Biochemist: The target is a DinB superfamily protein from Bacteroidota, with this sequence: MENSIKGLLELLQELYVGTNTNESWVIDAKPGHGFTAAIDTINAEQASIPIVKGGSTIAAHTEHLRWSLLFAMEFYKGNRPSSDWKESWKIRQVTEEEWTKLREDLLEAYLMVRDAIEKIQDWSHEYLWKGTLALLPHAAYHLGAVKQMMLVIKEH

The starting minibinder is: QSFFVREDDTEDAKAFKNMLFGPMVLEALAKSANVDLDFSKLDLSLIESDKVIDPKELEKMLRQMDELFAKFFDTFFGRLDEPNQ

The two are predicted to dock like this:
Amino acid sequence: MENSIKGLLELLQELYVGTNTNESWVIDAKPGHGFTAAIDTINAEQASIPIVKGGSTIAAHTEHLRWSLLFAMEFYKGNRPSSDWKESWKIRQVTEEEWTKLREDLLEAYLMVRDAIEKIQDWSHEYLWKGTLALLPHAAYHLGAVKQMMLVIKEH
Amino acid sequence: QSFFVREDDTEDAKAFKNMLFGPMVLEALAKSANVDLDFSKLDLSLIESDKVIDPKELEKMLRQMDELFAKFFDTFFGRLDEPNQ
Repeated sequence: MENSIKGLLELLQELYVGTNTNESWVIDAKPGHGFTAAIDTINAEQASIPIVKGGSTIAAHTEHLRWSLLFAMEFYKGNRPSSDWKESWKIRQVTEEEWTKLREDLLEAYLMVRDAIEKIQDWSHEYLWKGTLALLPHAAYHLGAVKQMMLVIKEH
Repeated sequence: QSFFVREDDTEDAKAFKNMLFGPMVLEALAKSANVDLDFSKLDLSLIESDKVIDPKELEKMLRQMDELFAKFFDTFFGRLDEPNQ
């Protein structure tokens, strides 16, 4: 279990902030490792462009990840919040100041979750493990989604 | 058929990506969460493509995946007080 948690934390780090090495568990040789590096390449105007009328924006996906990490943090703290997933999607457009803060808050949320997972010693509960494991494909999915949205936005 | 699998990846890289981000991980999580997931309607290779994807199809896929992950987290974290299965 300890090696599984260490591997999970290394992958989560790669997905959010990248690695300190030239090697990556997620094979993508392109610049812009990790979610935070990817979103640093665009400004608030670009982050606020929906891919279709009424669709999501990169700012919305960034807020959704921030919200989702803090939701998980509540469970790591021992709280049992009711979920209202619609709250995670309420931001669609941001100013430059809001975009700067949102990116900072996402990084902070990731660090809080990383530290919380690191401190947990008892992983015998199946749903604690599976909920934490689901953070990996969730982050990977949104990273891939945002990279695709950048391709859509930059063609126009 | 995973978010990060590319056709020019080495065989070891493809196996690794499929283990972490492929349909097998998502299917295992869906089974544990008792969520009915139809993987035949998800084209996950779109995430790894350099090709620009039809924005309507991308938005449709994103909404489907959001519903899935909402169910995952609600099921797993929402049952932390239940005994192990």

Structural biologist: All the structures and binding effects we discuss are computed predictions, not measurements.

Biochemist: The first design changes binder leucine 20 to glutamine and alanine 70 to lysine. What happens?

Structural biologist: Leu20 originally rests against target Leu11, and Ala70 against target Trp85. The pair is predicted to be harmless but no help, so the starting design remains the current lead. Gln20 has no stable partner, while Lys70 still meets Trp85, probably through the hydrocarbon part of its side chain.

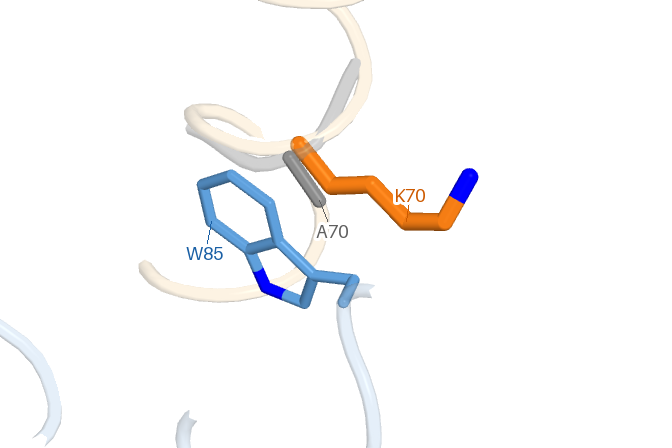
Alanine 70 to lysine beside target Trp85, with the old side chain gray, the new one orange and target residues blue. The close-ups each come from a single predicted structure, whose polar contacts are dashed; a bond that most other predictions lack is treated as absent in the text.

Biochemist: What about methionine 65 to tryptophan with glutamine 85 to arginine?

Structural biologist: Met65, in the binder's third helix, contacts target Tyr141, and the terminal Gln85 grazes target Glu126 and Tyr127. The predicted effect is neutral. Trp65 keeps the tyrosine contact, suggesting room for a larger hydrophobic group. Arg85 only brushes Glu126, forming no steady salt bridge.

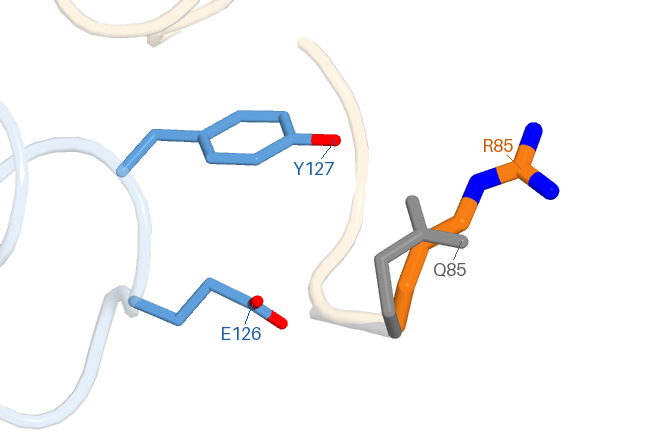
Glutamine 85 to arginine, with target Glu126 and Tyr127.

Biochemist: And phenylalanine 76 to tyrosine with glutamine 85 to leucine?

Structural biologist: Phe76 lies against target Tyr127, Lys130 and Gly131, while Gln85 skims the edge of that patch. Predicted binding stays level. Tyr76 keeps the same neighbours, as its similar ring would suggest, and Leu85 settles against Tyr127 without evident benefit.

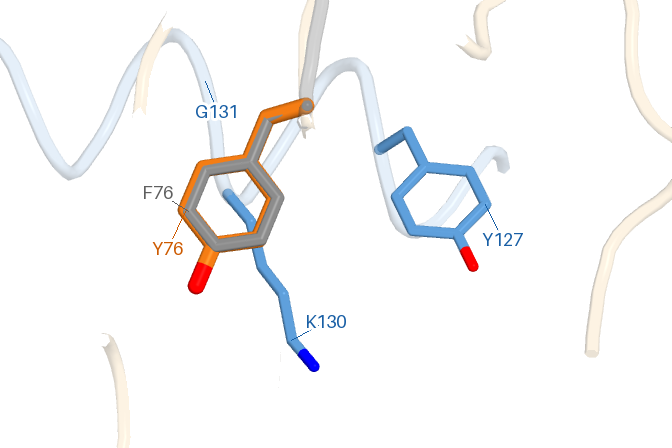
Phenylalanine 76 to tyrosine, with target Tyr127, Lys130 and Gly131.

Biochemist: Suppose we change glutamate 59 to tyrosine and methionine 61 to glutamine?

Structural biologist: Glu59 touches target Val52 and Gly55 and hydrogen-bonds to Ser56 in the same loop. The backbone of Met61 bonds to target Tyr141. The modelled interface is no better or worse. Those hydrogen bonds disappear, but Tyr59 still covers Val52 and Gly55, and a new bond from binder Asp74 to target Trp85 may compensate.

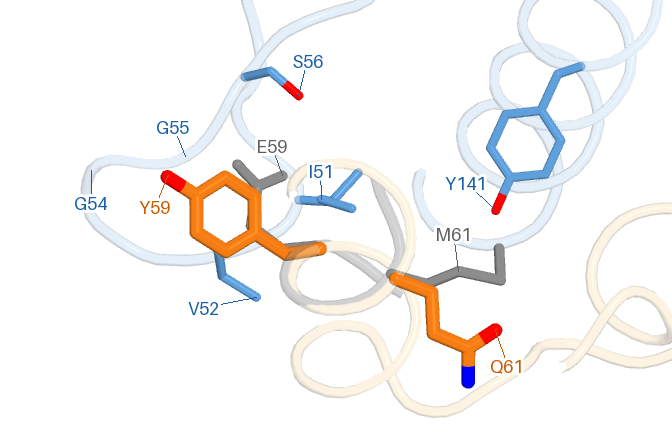
Glutamate 59 to tyrosine and methionine 61 to glutamine, with target Val52, Gly55, Ser56 and Tyr141.

Biochemist: How do leucine 62 to isoleucine and phenylalanine 73 to leucine fare?

Structural biologist: Leu62 sits among target His61, Tyr141 and Ala145, and Phe73 among target Trp85, Ala134, Leu135 and His138. Predicted binding hardly moves. Ile62 loses Tyr141, and Leu73 contacts target Phe71 and Trp85. Binder Phe69 also reaches Trp85 now, so this hydrophobic face seems able to repack.

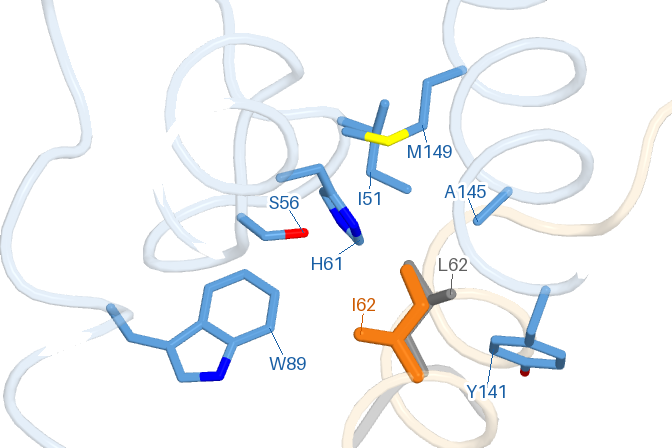
Leucine 62 to isoleucine, with target residues including His61, Tyr141 and Ala145.

Biochemist: What of leucine 62 to serine with alanine 70 to aspartate?

Structural biologist: In the current lead, Leu62 occupies that site by target Tyr141, and Ala70 touches target Trp85. Together the substitutions are predicted to be harmless. Ser62 gives up the nonpolar contacts but adds a side-chain hydrogen bond to Tyr141, perhaps an even trade. Asp70 stays against Trp85.

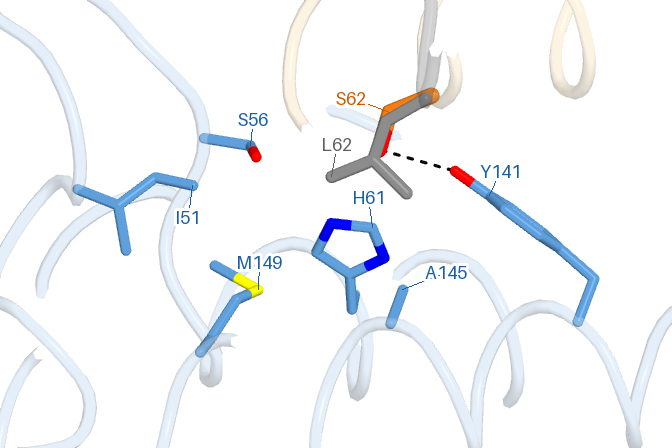
Leucine 62 to serine, with target residues including His61, Tyr141 and Ala145.

Biochemist: And glutamate 59 to proline with glutamate 82 to leucine?

Structural biologist: Glu59 holds the target loop around Ser56, and the backbone of Glu82 bonds to target His125. This design is predicted to impair binding severely and is set aside. Pro59 retains only target Val52, Leu82 meets target Leu128 instead, and binder Ser49 loses its bond to target Gln148. Tyrosine at 59 also lost the Ser56 bonds with no net penalty, so I suspect that proline, lacking an amide hydrogen, strains the third helix. Leu82 could share the blame, though.

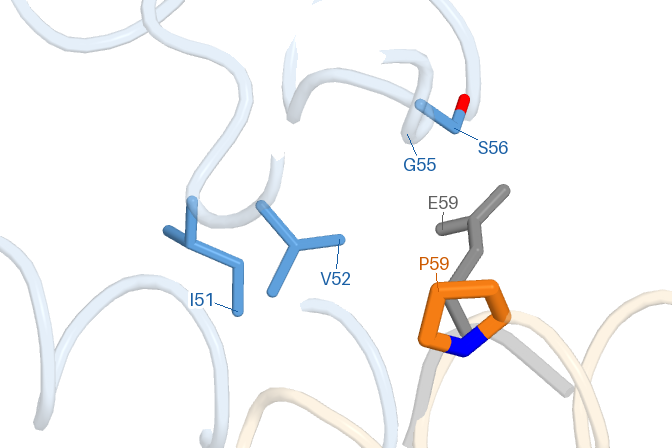
Glutamate 59 to proline, with target Ile51, Val52, Gly55 and Ser56.

Biochemist: What does alanine 13 to methionine do alone?

Structural biologist: Ala13, in the first helix, has no lasting contact with the target. The substitution is predicted to be neither helpful nor harmful. Met13 finds no partner either, so its extra length apparently goes unused.

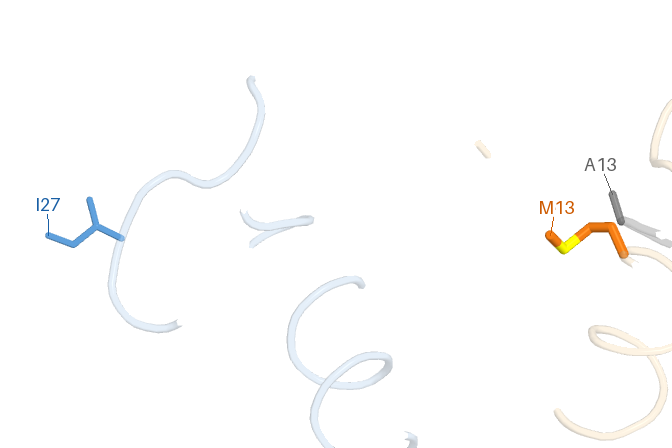
Alanine 13 to methionine, with target Ile27.

Biochemist: How about lysine 51 to aspartate and valine 52 to leucine?

Structural biologist: Both lie in a binder loop, where Lys51 grazes target Gln148 and Leu151, and Val52 contacts target Leu151, Val152 and Glu155. The modelled interface holds steady. Leu52 keeps those partners, as suits a conservative change. The Asp51 backbone bonds to Gln148, and binder Arg6 pairs with target Asp28, but these additions bring no clear gain.

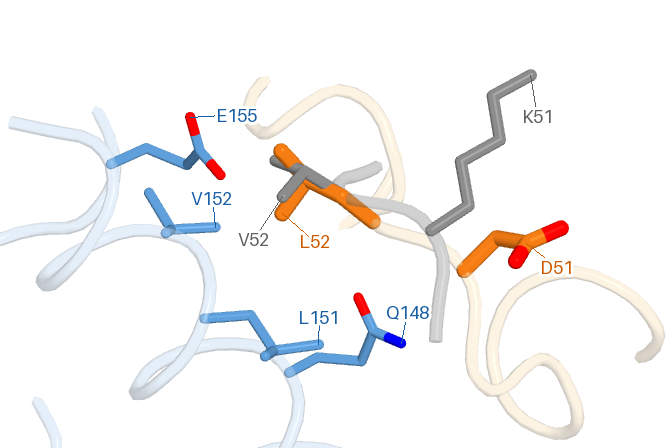
Valine 52 to leucine and lysine 51 to aspartate, with target Gln148, Leu151, Val152 and Glu155.

Biochemist: And phenylalanine 4 to leucine?

Structural biologist: Phe4, near the binder's amino terminus, leans on target Val26. The predicted effect is negligible. Leu4 has no persistent contact, which suggests that the ring contributes little in this pose.

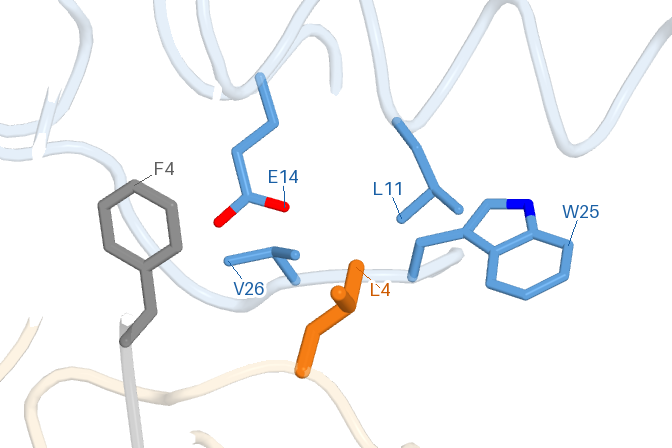
Phenylalanine 4 to leucine, with the old binder overlaid on the new pose, near target Leu11, Glu14, Trp25 and Val26.

Biochemist: What follows from leucine 46 to tyrosine?

Structural biologist: Leu46, in the second helix, only just reaches target Gln148. Predicted binding is essentially unchanged. Tyr46 spreads across target Tyr141, Gly144, Ala145 and Gln148, but binder Ile47, Met61 and Leu62 lose contacts on that same surface. The ring may simply displace its neighbours.

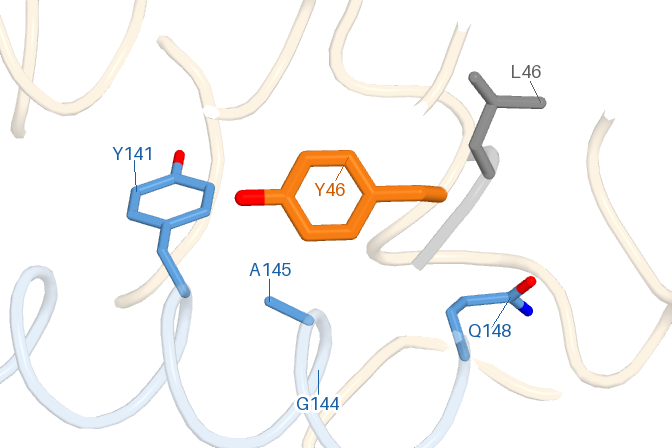
Leucine 46 to tyrosine, with target Tyr141, Gly144, Ala145 and Gln148.

Biochemist: What if phenylalanine 4 to leucine comes with leucine 80 to isoleucine?

Structural biologist: Phe4 touches target Val26, while Leu80 nestles among target Phe75, Arg80, Tyr127 and Leu128, its backbone bonded to target His125. The combination is predicted to be neutral. Leu4 lets go, and binder Phe3 takes over Val26. Ile80 keeps everything except Tyr127, so a similar aliphatic group seems sufficient.

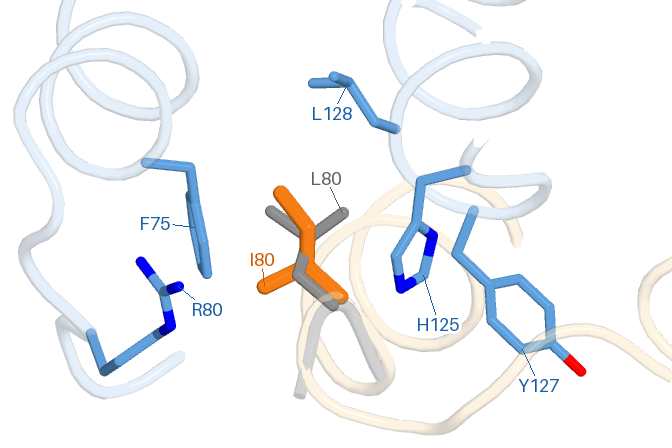
Leucine 80 to isoleucine, with target Phe75, Arg80, His125, Tyr127 and Leu128.

Biochemist: What about proline 23 to valine?

Structural biologist: Pro23 sits in the first helix without a stable target contact. The substitution is predicted to improve binding greatly, and this design becomes the current lead. Val23 has no steady partner either, but the pose shifts. Binder Gln1 forms backbone hydrogen bonds with target Asn22 and Ser24, and binder Ser2 also bonds to Ser24. Meanwhile, binder Leu20 leaves target Leu11, and binder Ile47 leaves target Gly144. Replacing proline restores an amide hydrogen, which plausibly lets the helix settle differently and reposition the amino-terminal segment.

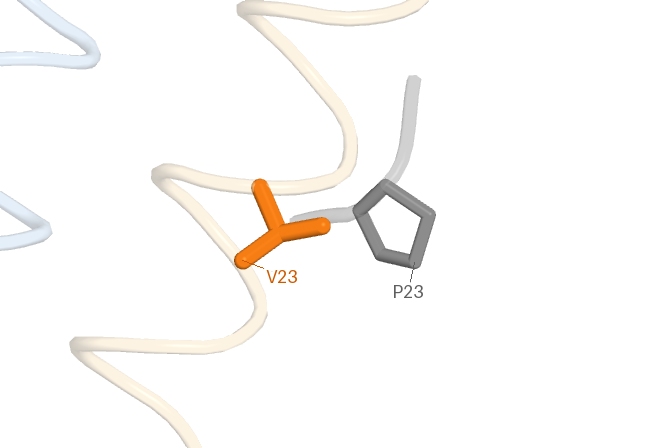
Proline 23 to valine, with the old binder overlaid on the new pose and no target residue near enough to draw.

Biochemist: On that background, what do leucine 58 to glutamate and glutamate 59 to glutamine do?

Structural biologist: Leu58 contacts target Ile51, Gln148 and Met149, and Glu59 lies along the target loop from Ile51 to Ser56. The modelled interface is about as good as before. Glu58 is left with glancing contacts, perhaps because a charge suits that largely nonpolar spot poorly. Gln59 preserves the Ser56 hydrogen bonds, which apparently need no negative charge.

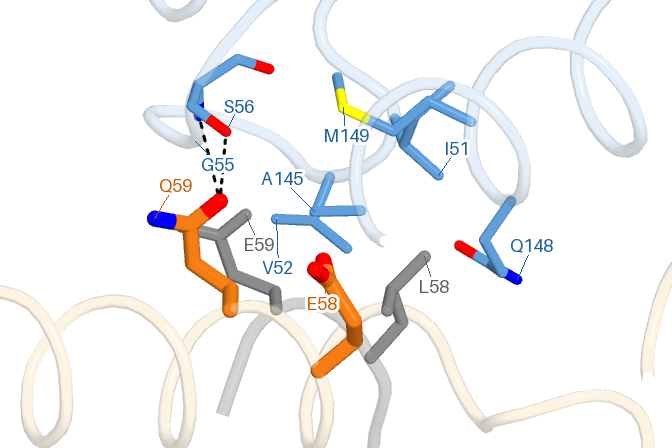
Glutamate 59 to glutamine and leucine 58 to glutamate, with target residues including Ile51, Ser56, Gln148 and Met149.

Biochemist: And phenylalanine 16 to asparagine with phenylalanine 76 to valine?

Structural biologist: In this pose Phe16 merely brushes target Gln148, and Phe76 rests on target Tyr127 and Gly131. The predicted effect is positive, so both substitutions join Val23 in the current lead. Asn16 hydrogen-bonds to Gln148, Val76 keeps Tyr127, and binder Ala15 and Val23 reach target Gly144 and Tyr141, respectively. A small amide may suit the polar glutamine better than an underused ring does, but neither substitution appears alone, so the credit cannot be divided.

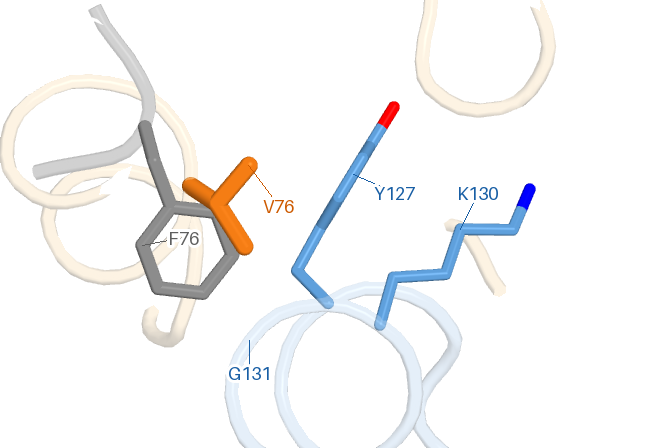
Phenylalanine 76 to valine, with target Tyr127, Lys130 and Gly131.

Biochemist: How does phenylalanine 69 to valine with leucine 80 to valine compare?

Structural biologist: Phe69 spans target Pro137, His138 and Tyr141, and Leu80 still contacts target Phe75, Arg80, Tyr127 and Leu128. Predicted binding roughly matches the current lead. Val69 keeps only His138, while Val80 loses Phe75 and Leu128 but leans on target His125. New contacts, such as binder Leu26 on Pro137, may offset the smaller side chains.

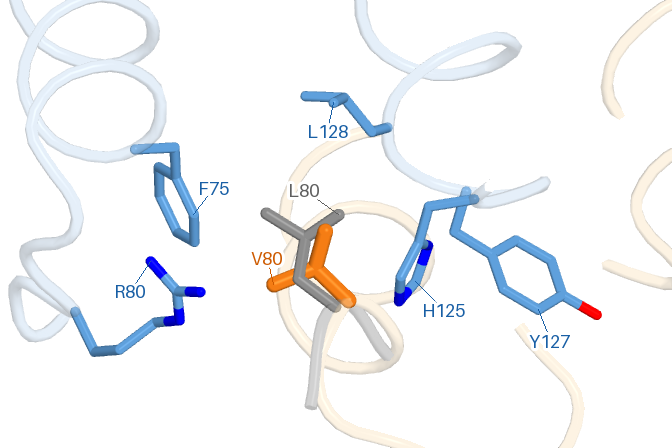
Leucine 80 to valine, with target Phe75, Arg80, His125, Tyr127 and Leu128.

Biochemist: What happens with phenylalanine 3 to leucine and glutamate 59 to aspartate?

Structural biologist: Phe3 pairs its backbone with target Ser24 and lies against target Trp25, while Glu59 bonds to target Ser56. The changes are predicted to be harmless, without a gain. Leu3 disengages, and the shorter Asp59 retains only target Val52. Binder Phe4 moves onto Trp25 and binder Val5 onto target Val26, so neighbours seem to fill in.

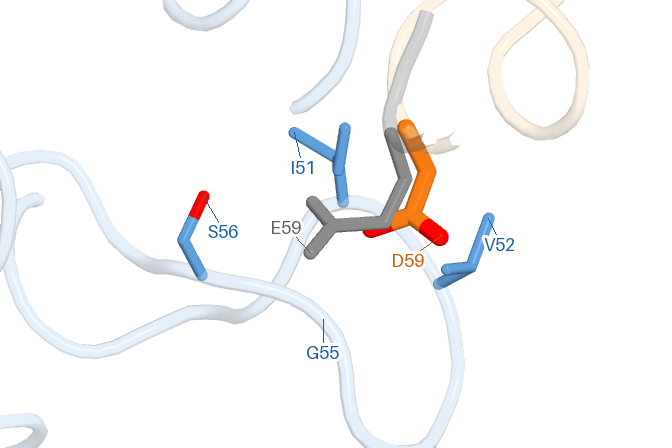
Glutamate 59 to aspartate, with target Ile51, Val52, Gly55 and Ser56.

Biochemist: And leucine 58 to valine with asparagine 84 to tyrosine?

Structural biologist: Leu58 touches target Ile51, and Asn84, in the binder's tail, skims target His125. The modelled interface neither improves nor deteriorates. Val58 just grazes target Gln148, and Tyr84 finds no steady partner, suggesting that neither original side chain is essential.

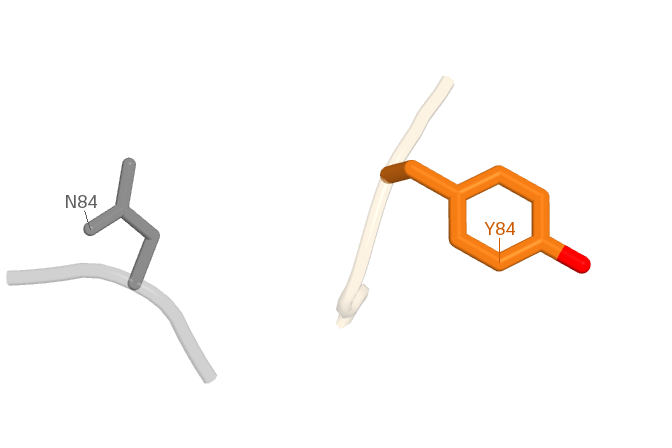
Asparagine 84 to tyrosine, with the old binder overlaid on the new pose and no target residue near enough to draw.

Biochemist: Which design ranks best overall?

Structural biologist: The one combining proline 23 to valine, phenylalanine 16 to asparagine and phenylalanine 76 to valine. It is predicted to bind far better than the start, and its sequence is: QSFFVREDDTEDAKANKNMLFGVMVLEALAKSANVDLDFSKLDLSLIESDKVIDPKELEKMLRQMDELFAKFFDTVFGRLDEPNQ

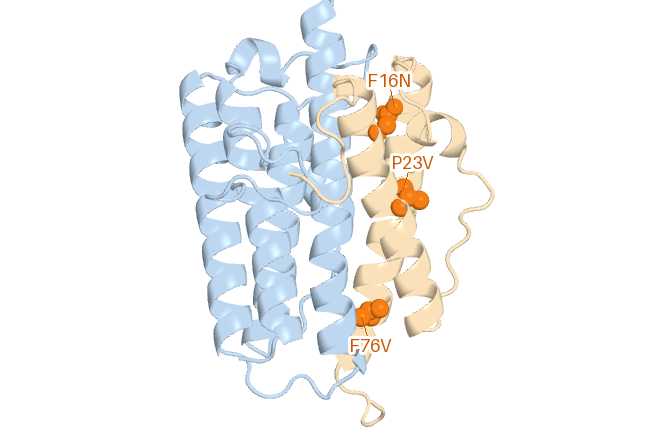
The whole final complex, with the target pale blue, the binder pale orange and the side chains that differ from the start as orange spheres.

Biochemist: So what does this target want from a binder?

Structural biologist: The predictions favor a long helix with a hydrophobic face. Binder Leu62, Met65 and Phe69 surround target Tyr141, binder Phe73 meets target Trp85 and His138, and binder Val76, Phe77 and Leu80 cover the region around target Phe75 and Tyr127. Size looks flexible at the positions varied, and 62 even accepts serine. Polar links flank this face, from binder Asp66, Asp74 and Asp81 to target Trp89, Ser83 and Arg80, respectively, although no substitution tests them.

They also favor an amino-terminal segment that pairs its backbone with target Ser24 and Trp25, and a first helix lying along target Tyr141, Gly144 and Gln148. That helix does best here with valine at 23 and with asparagine at 16, the latter accompanied by valine at 76.

The main thing to avoid is proline within these helices, clearly at 23 and possibly at 59, which otherwise tolerates varied side chains. Extra bulk in the tail, or a new contact that displaces an existing one, brings no predicted advantage.